# Fitting a nanobody to a helix on a DUF2480 protein

A protein surface that mixes greasy side chains with polar ones sets a binder two tasks. It must cover the hydrocarbon without crowding it, and give any polar group it buries a partner in place of water. The target here, a DUF2480 family protein from Chlorobiales, offers such a surface on a helix and its neighboring strands.

The target sequence: MDNKALMEFDIQDFLWNGILKESVFREKLEAHNWSQYDGRKVIVKGCGSTPIPTWAYMIVTGYLVQHADKVMYGEACAAVPIFRRAKDTIAADPAENTL

The starting binder, a 126-residue nanobody: QVQLQESGGGLVQAGGSLRLSCAASERALSNVVVGWFRQGPGKEREFAAAIVWDDGSTYYADSVKGRFTISRDNDKNTVYLQMNSLKPDDTAVYYCAAMVPTEGSGSGGGELSFYWGQGTQVTVSS

Predicted complex (target, then binder):
């Protein structure tokens, strides 16, 4: 694999019995292998039968920005960039990753 | 578009305190989560604290629990980070961030917009 393929992170996979239980969610996140995202582009998804609150997305983003080169939110075809790692202090991508 | 402006950074002695502010230049923060991230020299950007605007629920990274307190002022559309018992390892650029959900009006539920501030430098000397 060219390991440049977009990786997905689906928050729905971290629920307990279809419920977002904060203590279980945090425990599963702490145990997750975040190093798999080193140098990768990651899209964060949360659409499903259980509504995912915004704070869950922010906590997940907090883990991913320590590893991934790019973090996006949404479905693959409409993903919105929310973080891009700077390389040698030069801005990496245009428009879609602006502040 | 939400624009975020941090302020309150500066030089402080170890053991000291600072209060950072993050003012939103736009409208209401209903349904918004506002947080603080930080990036120390040669380190990756990391989550520090977040507050759910509507109900005041707060979340902290383990490295700052008990020392930092995030809060909000509804009248000023401003989030604060009170940083106490500062250590040299807290030296970083502190970024305010806002995650703004689109409430399912329009193309569907679950859409988010994410905004970063420009950052404010905090330097803790020994």
């Amino acid at each position: 694999m060219d390991n440049k393929a977009l990786m997905e992170f689906d928050i729905q996979d971290f629920l307990w019995n279809g419920i977002l239980k904060e203590s279980v969610f945090r425990e599963k996140l702490e145990a997750h292998n975040w190093s798999q995202y080193d140098g990768r582009k990651v899209i964060v998804k949360g659409c499903g039968s259980t509504p995912i609150p915004t704070w869950a997305y922010m906590i997940v983003t907090g883990y991913l920005v320590q590893h991934a080169d790019k973090v996006m939110y949404g479905e693959a075809c409409a993903a919105v960039p929310i973080f891009r790692r700077a390389k040698d202090t030069i801005a990496a991508d245009p428009a879609e990753n602006t502040l | 578009q939400v624009q975020l402006q941090e302020s309150g950074g500066g030089l402080v002695q170890a053991g000291g305190s600072l209060r950072l502010s993050c003012a939103a230049s736009e409208r209401a923060l209903s349904n918004v989560v506002v947080g603080w991230f930080r990036q120390g020299p040669g380190k990756e950007r990391e989550f520090a604290a977040a507050i759910v605007w509507d109900d005041g629920s707060t979340y902290y990274a383990d490295s700052v629990k008990g020392r930092f307190t995030i809060s909000r002022d509804n009248d000023k559309n401003t989030v604060y980070l009170q940083m106490n018992s500062l250590k040299p390892d807290d030296t970083a650029v502190y970024y305010c961030a806002a995650m703004v959900p689109t409430e399912g009006s329009g193309s569907g539920g679950g859409e988010l917009s994410f905004y970063w501030g420009q950052g404010t430098q905090v330097t803790v000397s020994s």

Numbering runs sequentially along each chain, with no antibody scheme. All structures and outcomes come from computational prediction, and none was measured. A script chooses the binder substitutions, and each variant is built on and compared with the incumbent, the best design so far.

## The helix around Thr54 and Met58

The first variant changes glycine 35 to glutamate and methionine 99 to tryptophan. Gly35, in CDR1, grazes the target's Met58, while Met99, in CDR3, lies against the target's Thr54, Tyr57 and Met58. Predicted binding is sharply reduced, and no reliable complex emerges. A buried charge or an oversized ring could be responsible.

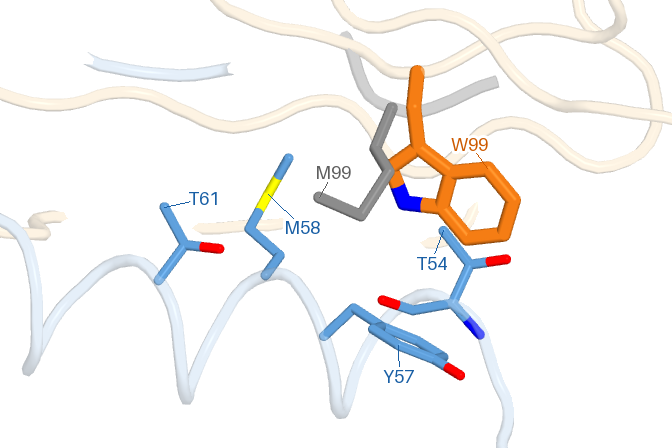
Methionine 99 to tryptophan, overlaid on the earlier pose near Thr54, Tyr57 and Met58, with the old side chain gray, the new one orange and target residues blue. Each close-up shows one of several predicted models, with close polar atoms joined by dashes; the text follows the consensus of the predictions, so the two can differ.

Next come alanine 28 to threonine, valine 33 to threonine and tyrosine 59 to phenylalanine. Ala28 has no steady partner, and Val33 rests on the target's Thr54, Trp55 and Met58. In CDR2, Tyr59 touches the target's Glu22, Trp55 and Ile59, hydrogen bonding to Trp55.

This variant is expected to be a stronger binder and becomes the incumbent. The pose shifts. Thr33 keeps valine's neighbors and adds hydrogen bonds to Thr54 and the Trp55 backbone, while the binder's Asn31 gains a backbone hydrogen bond to Thr54. Phe59 keeps its packing without the hydrogen bond, and Thr28 remains unengaged. Threonine offers a hydroxyl within valine's shape, a plausible source of the gain, though it is not tested alone.

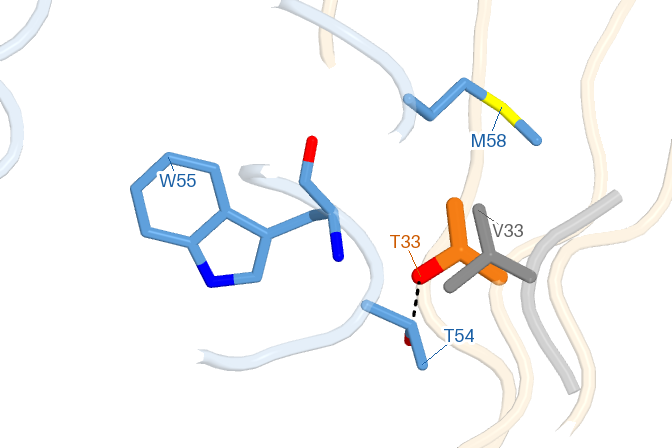
Valine 33 to threonine, beside the target's Thr54, Trp55 and Met58.

## The Trp55 patch and the strand side

The following variant takes phenylalanine 59 to isoleucine, alanine 98 to glutamate and phenylalanine 114 to tyrosine. Phe59 covers the target's Trp55 patch (Glu22, Trp55 and Ile59), and Ala98 skims its Met58. Phe114, in CDR3, reaches the target's Met58, Thr61, Tyr73 and Ile82. Predicted binding falls steeply, with no dependable pose. Removing a ring and adding polar groups near greasy surface may both be costly.

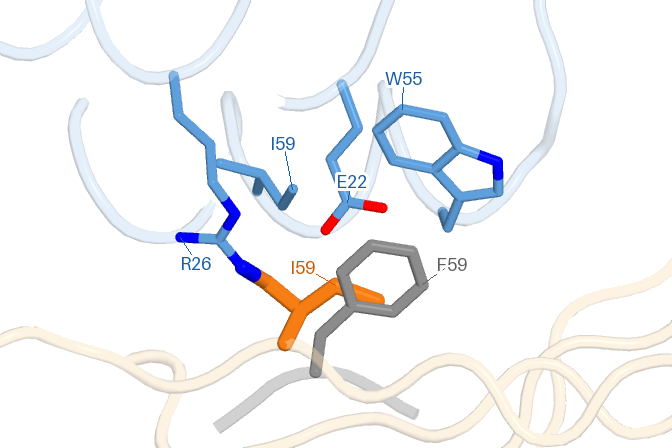
Phenylalanine 59 to isoleucine, with the target's Glu22, Trp55 and Ile59.

Another combines alanine 50 to proline, methionine 99 to glutamine and phenylalanine 114 to tryptophan. Ala50 brushes the target's Met58, Met99 now meets its Thr54, Tyr57 and Tyr73, and Phe114 bridges helix and strands. The result is expected to be a much weaker binder, and its placement is uncertain. Proline could distort the binder's backbone, while the other changes add polarity and bulk to packed positions.

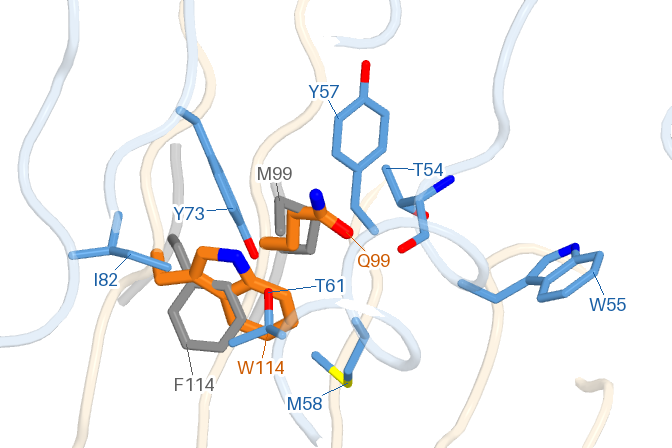
Phenylalanine 114 to tryptophan and methionine 99 to glutamine, overlaid on the earlier pose near Tyr57, Met58, Tyr73 and Ile82.

Phenylalanine 59 to methionine, alanine 98 to serine and phenylalanine 114 to leucine then arrive together. The outgoing rings sit on the target's Trp55 patch and between its Thr61 and Ile82, with Ala98 close to Met58. Predicted binding is greatly reduced. With no trustworthy structure to inspect, the loss cannot be assigned to any one substitution.

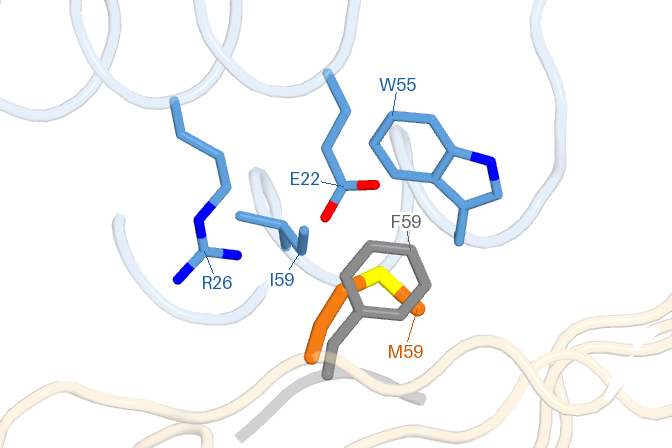
Phenylalanine 59 to methionine, near the target's Glu22, Trp55 and Ile59.

Glycine 35 to tryptophan is paired with phenylalanine 59 to valine, replacing a marginal contact with the target's Met58 and the ring against its Trp55. This design is expected to be a far weaker binder. It adopts a different pose, with Trp35 against the target's Met58, Thr61 and Gly62, and Val59 against Trp55, Met58 and Ile59. The large ring may force the move, and new contacts need not mean a better fit.

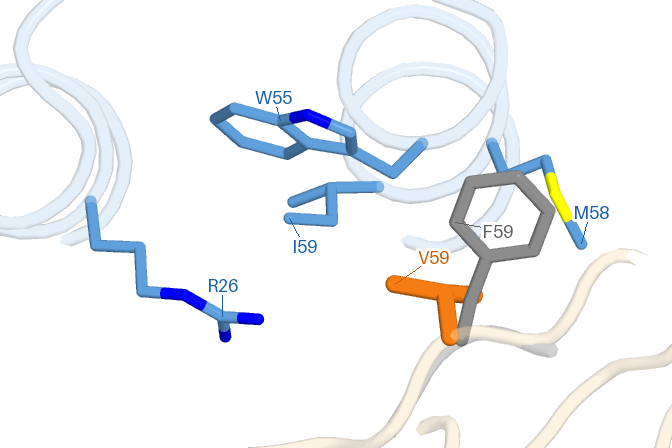
Phenylalanine 59 to valine, with the old binder laid onto the new pose beside Trp55, Met58 and Ile59.

## CDR3 along Tyr57 and Tyr73

The next pair is glycine 35 to histidine and leucine 112 to glycine. Gly35 sits just off the target's Met58, and Leu112 leans on its Tyr57. Predicted binding drops heavily, leaving no credible pose. Histidine may crowd the helix, while glycine removes a contact and could loosen the loop.

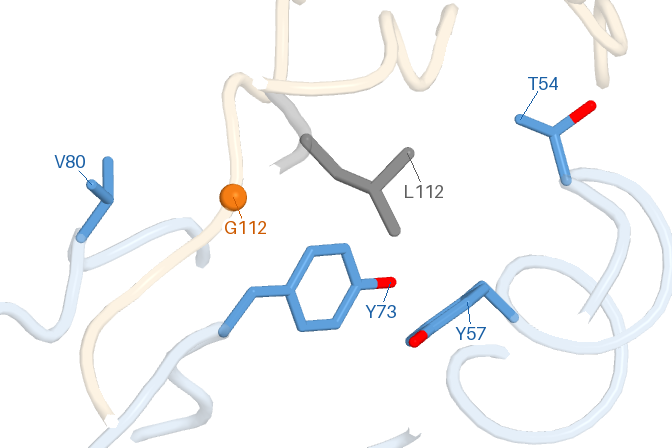
Leucine 112 to glycine, overlaid on the earlier pose near the target's Tyr57 and Tyr73.

Methionine 99 to valine comes with proline 101 to serine. Met99 contacts the target's Thr54, Tyr57 and Tyr73, whereas Pro101 only grazes Thr54. Predicted binding is improved, and both substitutions carry forward. Val99 sits against Thr54 and Met58, Ser101 stays peripheral, and the binder's Phe114 loses touch with Met58 and Tyr73. A compact, branched side chain may fit the helix better, or removing proline may let the loop settle.

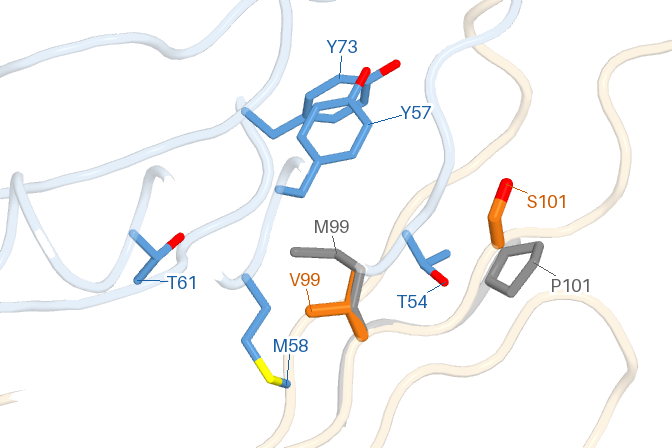
Methionine 99 to valine and proline 101 to serine, with the target's Thr54, Tyr57 and Met58.

CDR3 changes again with glycine 110 to serine, leucine 112 to threonine and phenylalanine 114 to leucine. Gly110 skims the target's Tyr73, Leu112 lies on its Tyr57 and Tyr73, and Phe114 on Thr61 and Ile82.

The variant is expected to be a stronger binder and takes over as incumbent. Ser110 brushes the target's Cys47, Thr112 keeps both tyrosines, and Leu114 adds Tyr73. The binder's Val99 gains Tyr57, although its Arg45 loses the target's Phe83. Smaller side chains may let the loop nestle closer. Leu114 also appeared in an earlier, much poorer variant, so that loss probably reflected its companions or context.

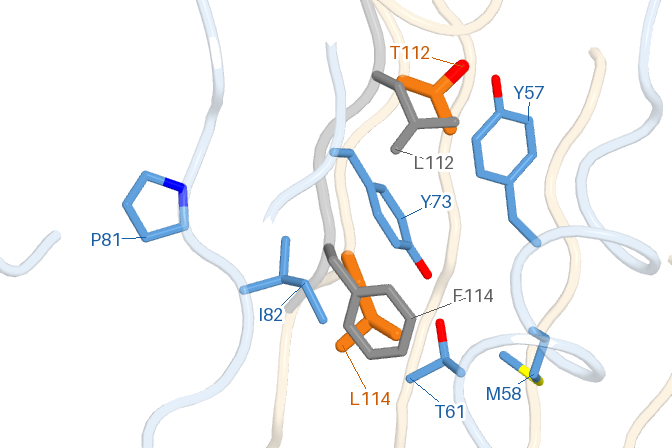
Phenylalanine 114 to leucine and leucine 112 to threonine, against the target's Tyr57, Thr61, Tyr73 and Ile82.

## Where CDR1 and CDR3 meet the target

Now asparagine 31 to tyrosine joins valine 99 to threonine. Asn31 has only slight contact with the target's Thr54, while Val99 nestles among Thr54, Tyr57 and Met58. Predicted binding is much reduced, and the complex is unresolved. Unlike Thr33, a threonine at 99 might find no partner for its hydroxyl, though the bulky tyrosine could equally be responsible.

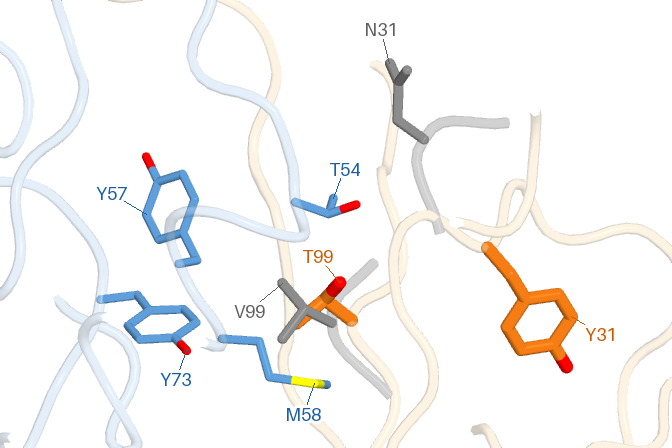
Valine 99 to threonine and asparagine 31 to tyrosine, overlaid on the earlier pose near Thr54, Tyr57 and Met58.

Valine 32 to arginine, serine 113 to asparagine and leucine 114 to lysine follow. Val32 grazes the target's Thr54, Ser113 its Tyr73 and Val80, and Leu114 fills the space by Thr61, Tyr73 and Ile82. A far weaker binder is expected, with no convincing placement. Burying lysine's charge among these uncharged residues is one likely cost.

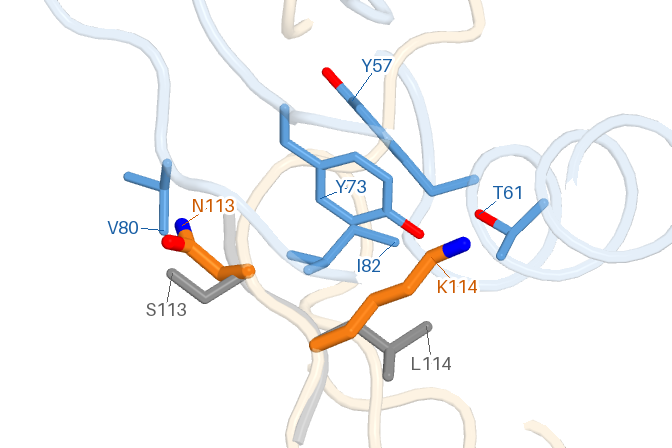
Leucine 114 to lysine and serine 113 to asparagine, overlaid on the earlier pose near Tyr73, Val80 and Ile82.

Another variant makes valine 34 to lysine, phenylalanine 59 to tyrosine and glycine 109 to leucine. Val34 and Gly109 lightly touch the target's Met58 and Cys47, respectively, and Phe59 covers the Trp55 patch. Predicted binding is severely reduced, without a reliable pose. Tyr59 was accommodated in the starting design, so suspicion falls more on the others, especially a lysine where nanobodies usually point a side chain into their core.

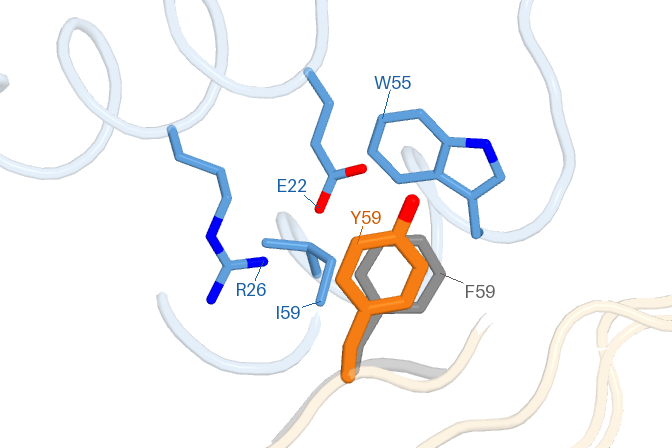
Phenylalanine 59 to tyrosine, overlaid on the earlier pose near Glu22, Trp55 and Ile59.

## The center of the helix and its flanks

Valine 99 to methionine and threonine 112 to leucine restore two starting residues. Val99 touches the target's Thr54, Tyr57 and Met58, and Thr112 its Tyr57 and Tyr73. Predicted binding is reduced. Those contacts survive and Met99 adds Tyr73, but the binder's Phe47 loses the target's Ile59 and Leu114 loses Thr61. The binder's Asp62 also approaches the target's like-charged Glu30. The longer side chains seem to disturb the fit elsewhere.

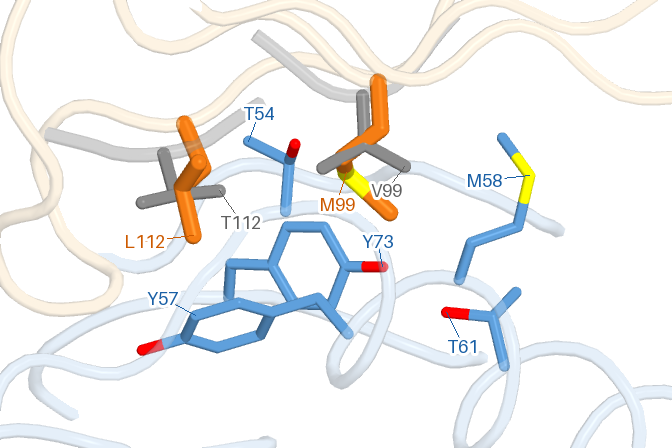
Valine 99 to methionine and threonine 112 to leucine, with the target's Tyr57, Met58 and Tyr73.

Valine 99 to tyrosine is tried with serine 105 to methionine and glycine 109 to leucine. Val99 sits on the target's helix, Ser105 has no lasting partner, and Gly109 skims the target's Cys47. This one is expected to be a much weaker binder and yields no dependable structure. Tyrosine may be too large, as tryptophan may have been, or the loop may need its glycine.

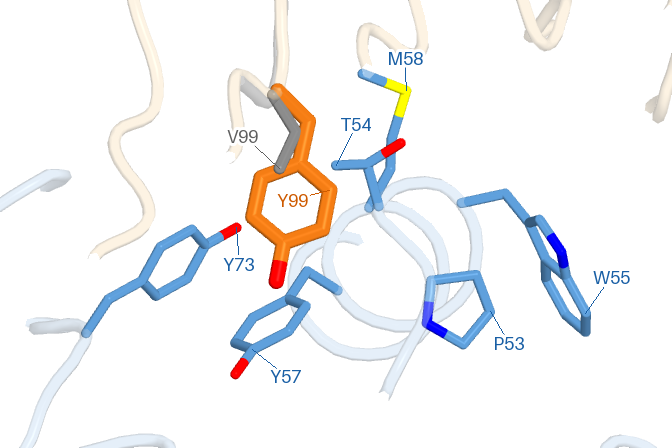
Valine 99 to tyrosine, overlaid on the earlier pose near Thr54, Tyr57 and Met58.

Then come glycine 35 to alanine, alanine 98 to serine and serine 107 to threonine. Gly35 and Ala98 both brush the target's Met58, and Ser107 makes no consistent contact. Predicted binding is greatly reduced, and the pose is uncertain. The contacts do not explain so large a loss, though space around Met58 may be very tight.

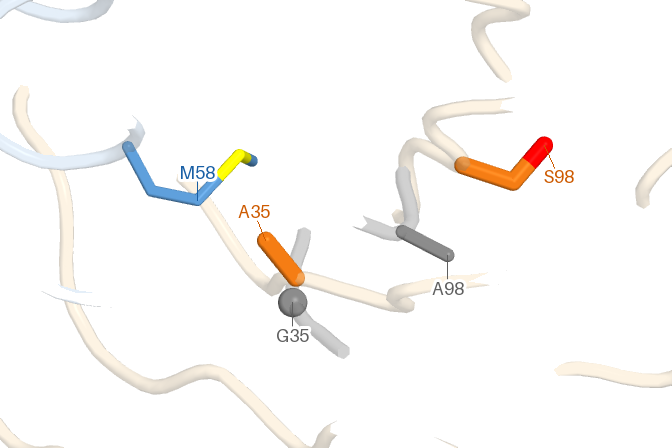
Glycine 35 to alanine and alanine 98 to serine, beside the target's Met58.

Alanine 50 to tryptophan accompanies phenylalanine 59 to leucine and serine 101 to histidine. Ala50 and Ser101 graze the target's Met58 and Thr54, respectively, and Phe59 rests on the Trp55 patch. A much weaker binder is expected, with no believable complex. Crowding near Met58 and loss of the ring against Trp55 are both plausible causes.

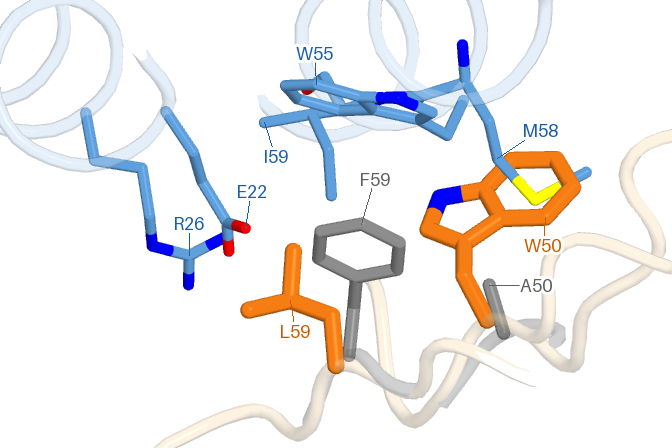
Phenylalanine 59 to leucine and alanine 50 to tryptophan, overlaid on the earlier pose near Trp55, Met58 and Ile59.

Valine 34 to leucine is combined with phenylalanine 59 to proline. Val34 skims the target's Met58, while Phe59 spans its Glu22, Trp55 and Ile59. Predicted binding is reduced. Leu34 stays marginal and Pro59 reaches only Ile59, so the lost contact with Trp55 and Glu22 probably contributes.

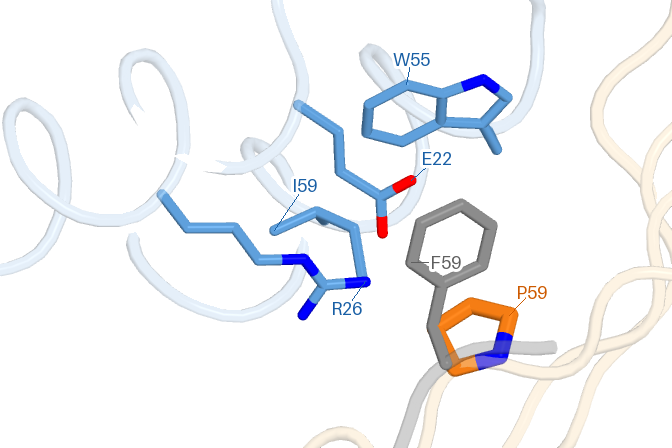
Phenylalanine 59 to proline, with the target's Glu22, Trp55 and Ile59.

## What this surface wants

The best design carries Thr28, Thr33, Phe59, Val99, Ser101, Ser110, Thr112 and Leu114. Its modelled interface is confident, and it is expected to be a far stronger binder than the start.

Its sequence: QVQLQESGGGLVQAGGSLRLSCAASERTLSNVTVGWFRQGPGKEREFAAAIVWDDGSTFYADSVKGRFTISRDNDKNTVYLQMNSLKPDDTAVYYCAAVVSTEGSGSGGSETSLYWGQGTQVTVSS

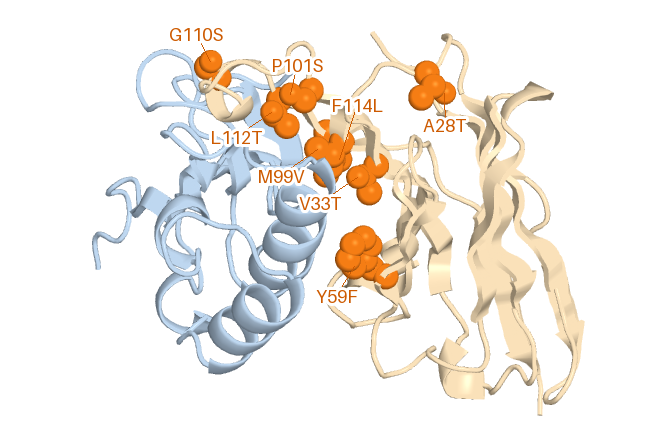
The final complex, with the target pale blue, the binder pale orange and side chains that differ from the start as orange spheres.

The predictions favor compact side chains along the helix: threonine at binder position 33 to hydrogen bond with the target's Thr54 and Trp55, and valine at 99 against Thr54, Tyr57 and Met58. Toward the strands, they favor threonine at 112 beside the target's Tyr57 and Tyr73, and leucine at 114 by Thr61, Tyr73 and Ile82. An aromatic ring at 59 suits the Trp55 patch.

Unchanged binder residues complete the interface, though none was varied. Phe37 and Phe47 cover the target's helix, and Val52 touches its Trp55. Glu44 forms a salt bridge with the target's Arg85, the Arg45 backbone hydrogen bonds to its Gln66, and Trp116 to its Ile82 backbone.

Since substitutions always came in groups, these preferences remain inferences. The predictions argue against charge at binder position 114, bulk or polarity at 99, and losing the ring at 59. They also favor keeping Gly35, Ala50 and Ala98 as they are, leaving room for the target's Met58.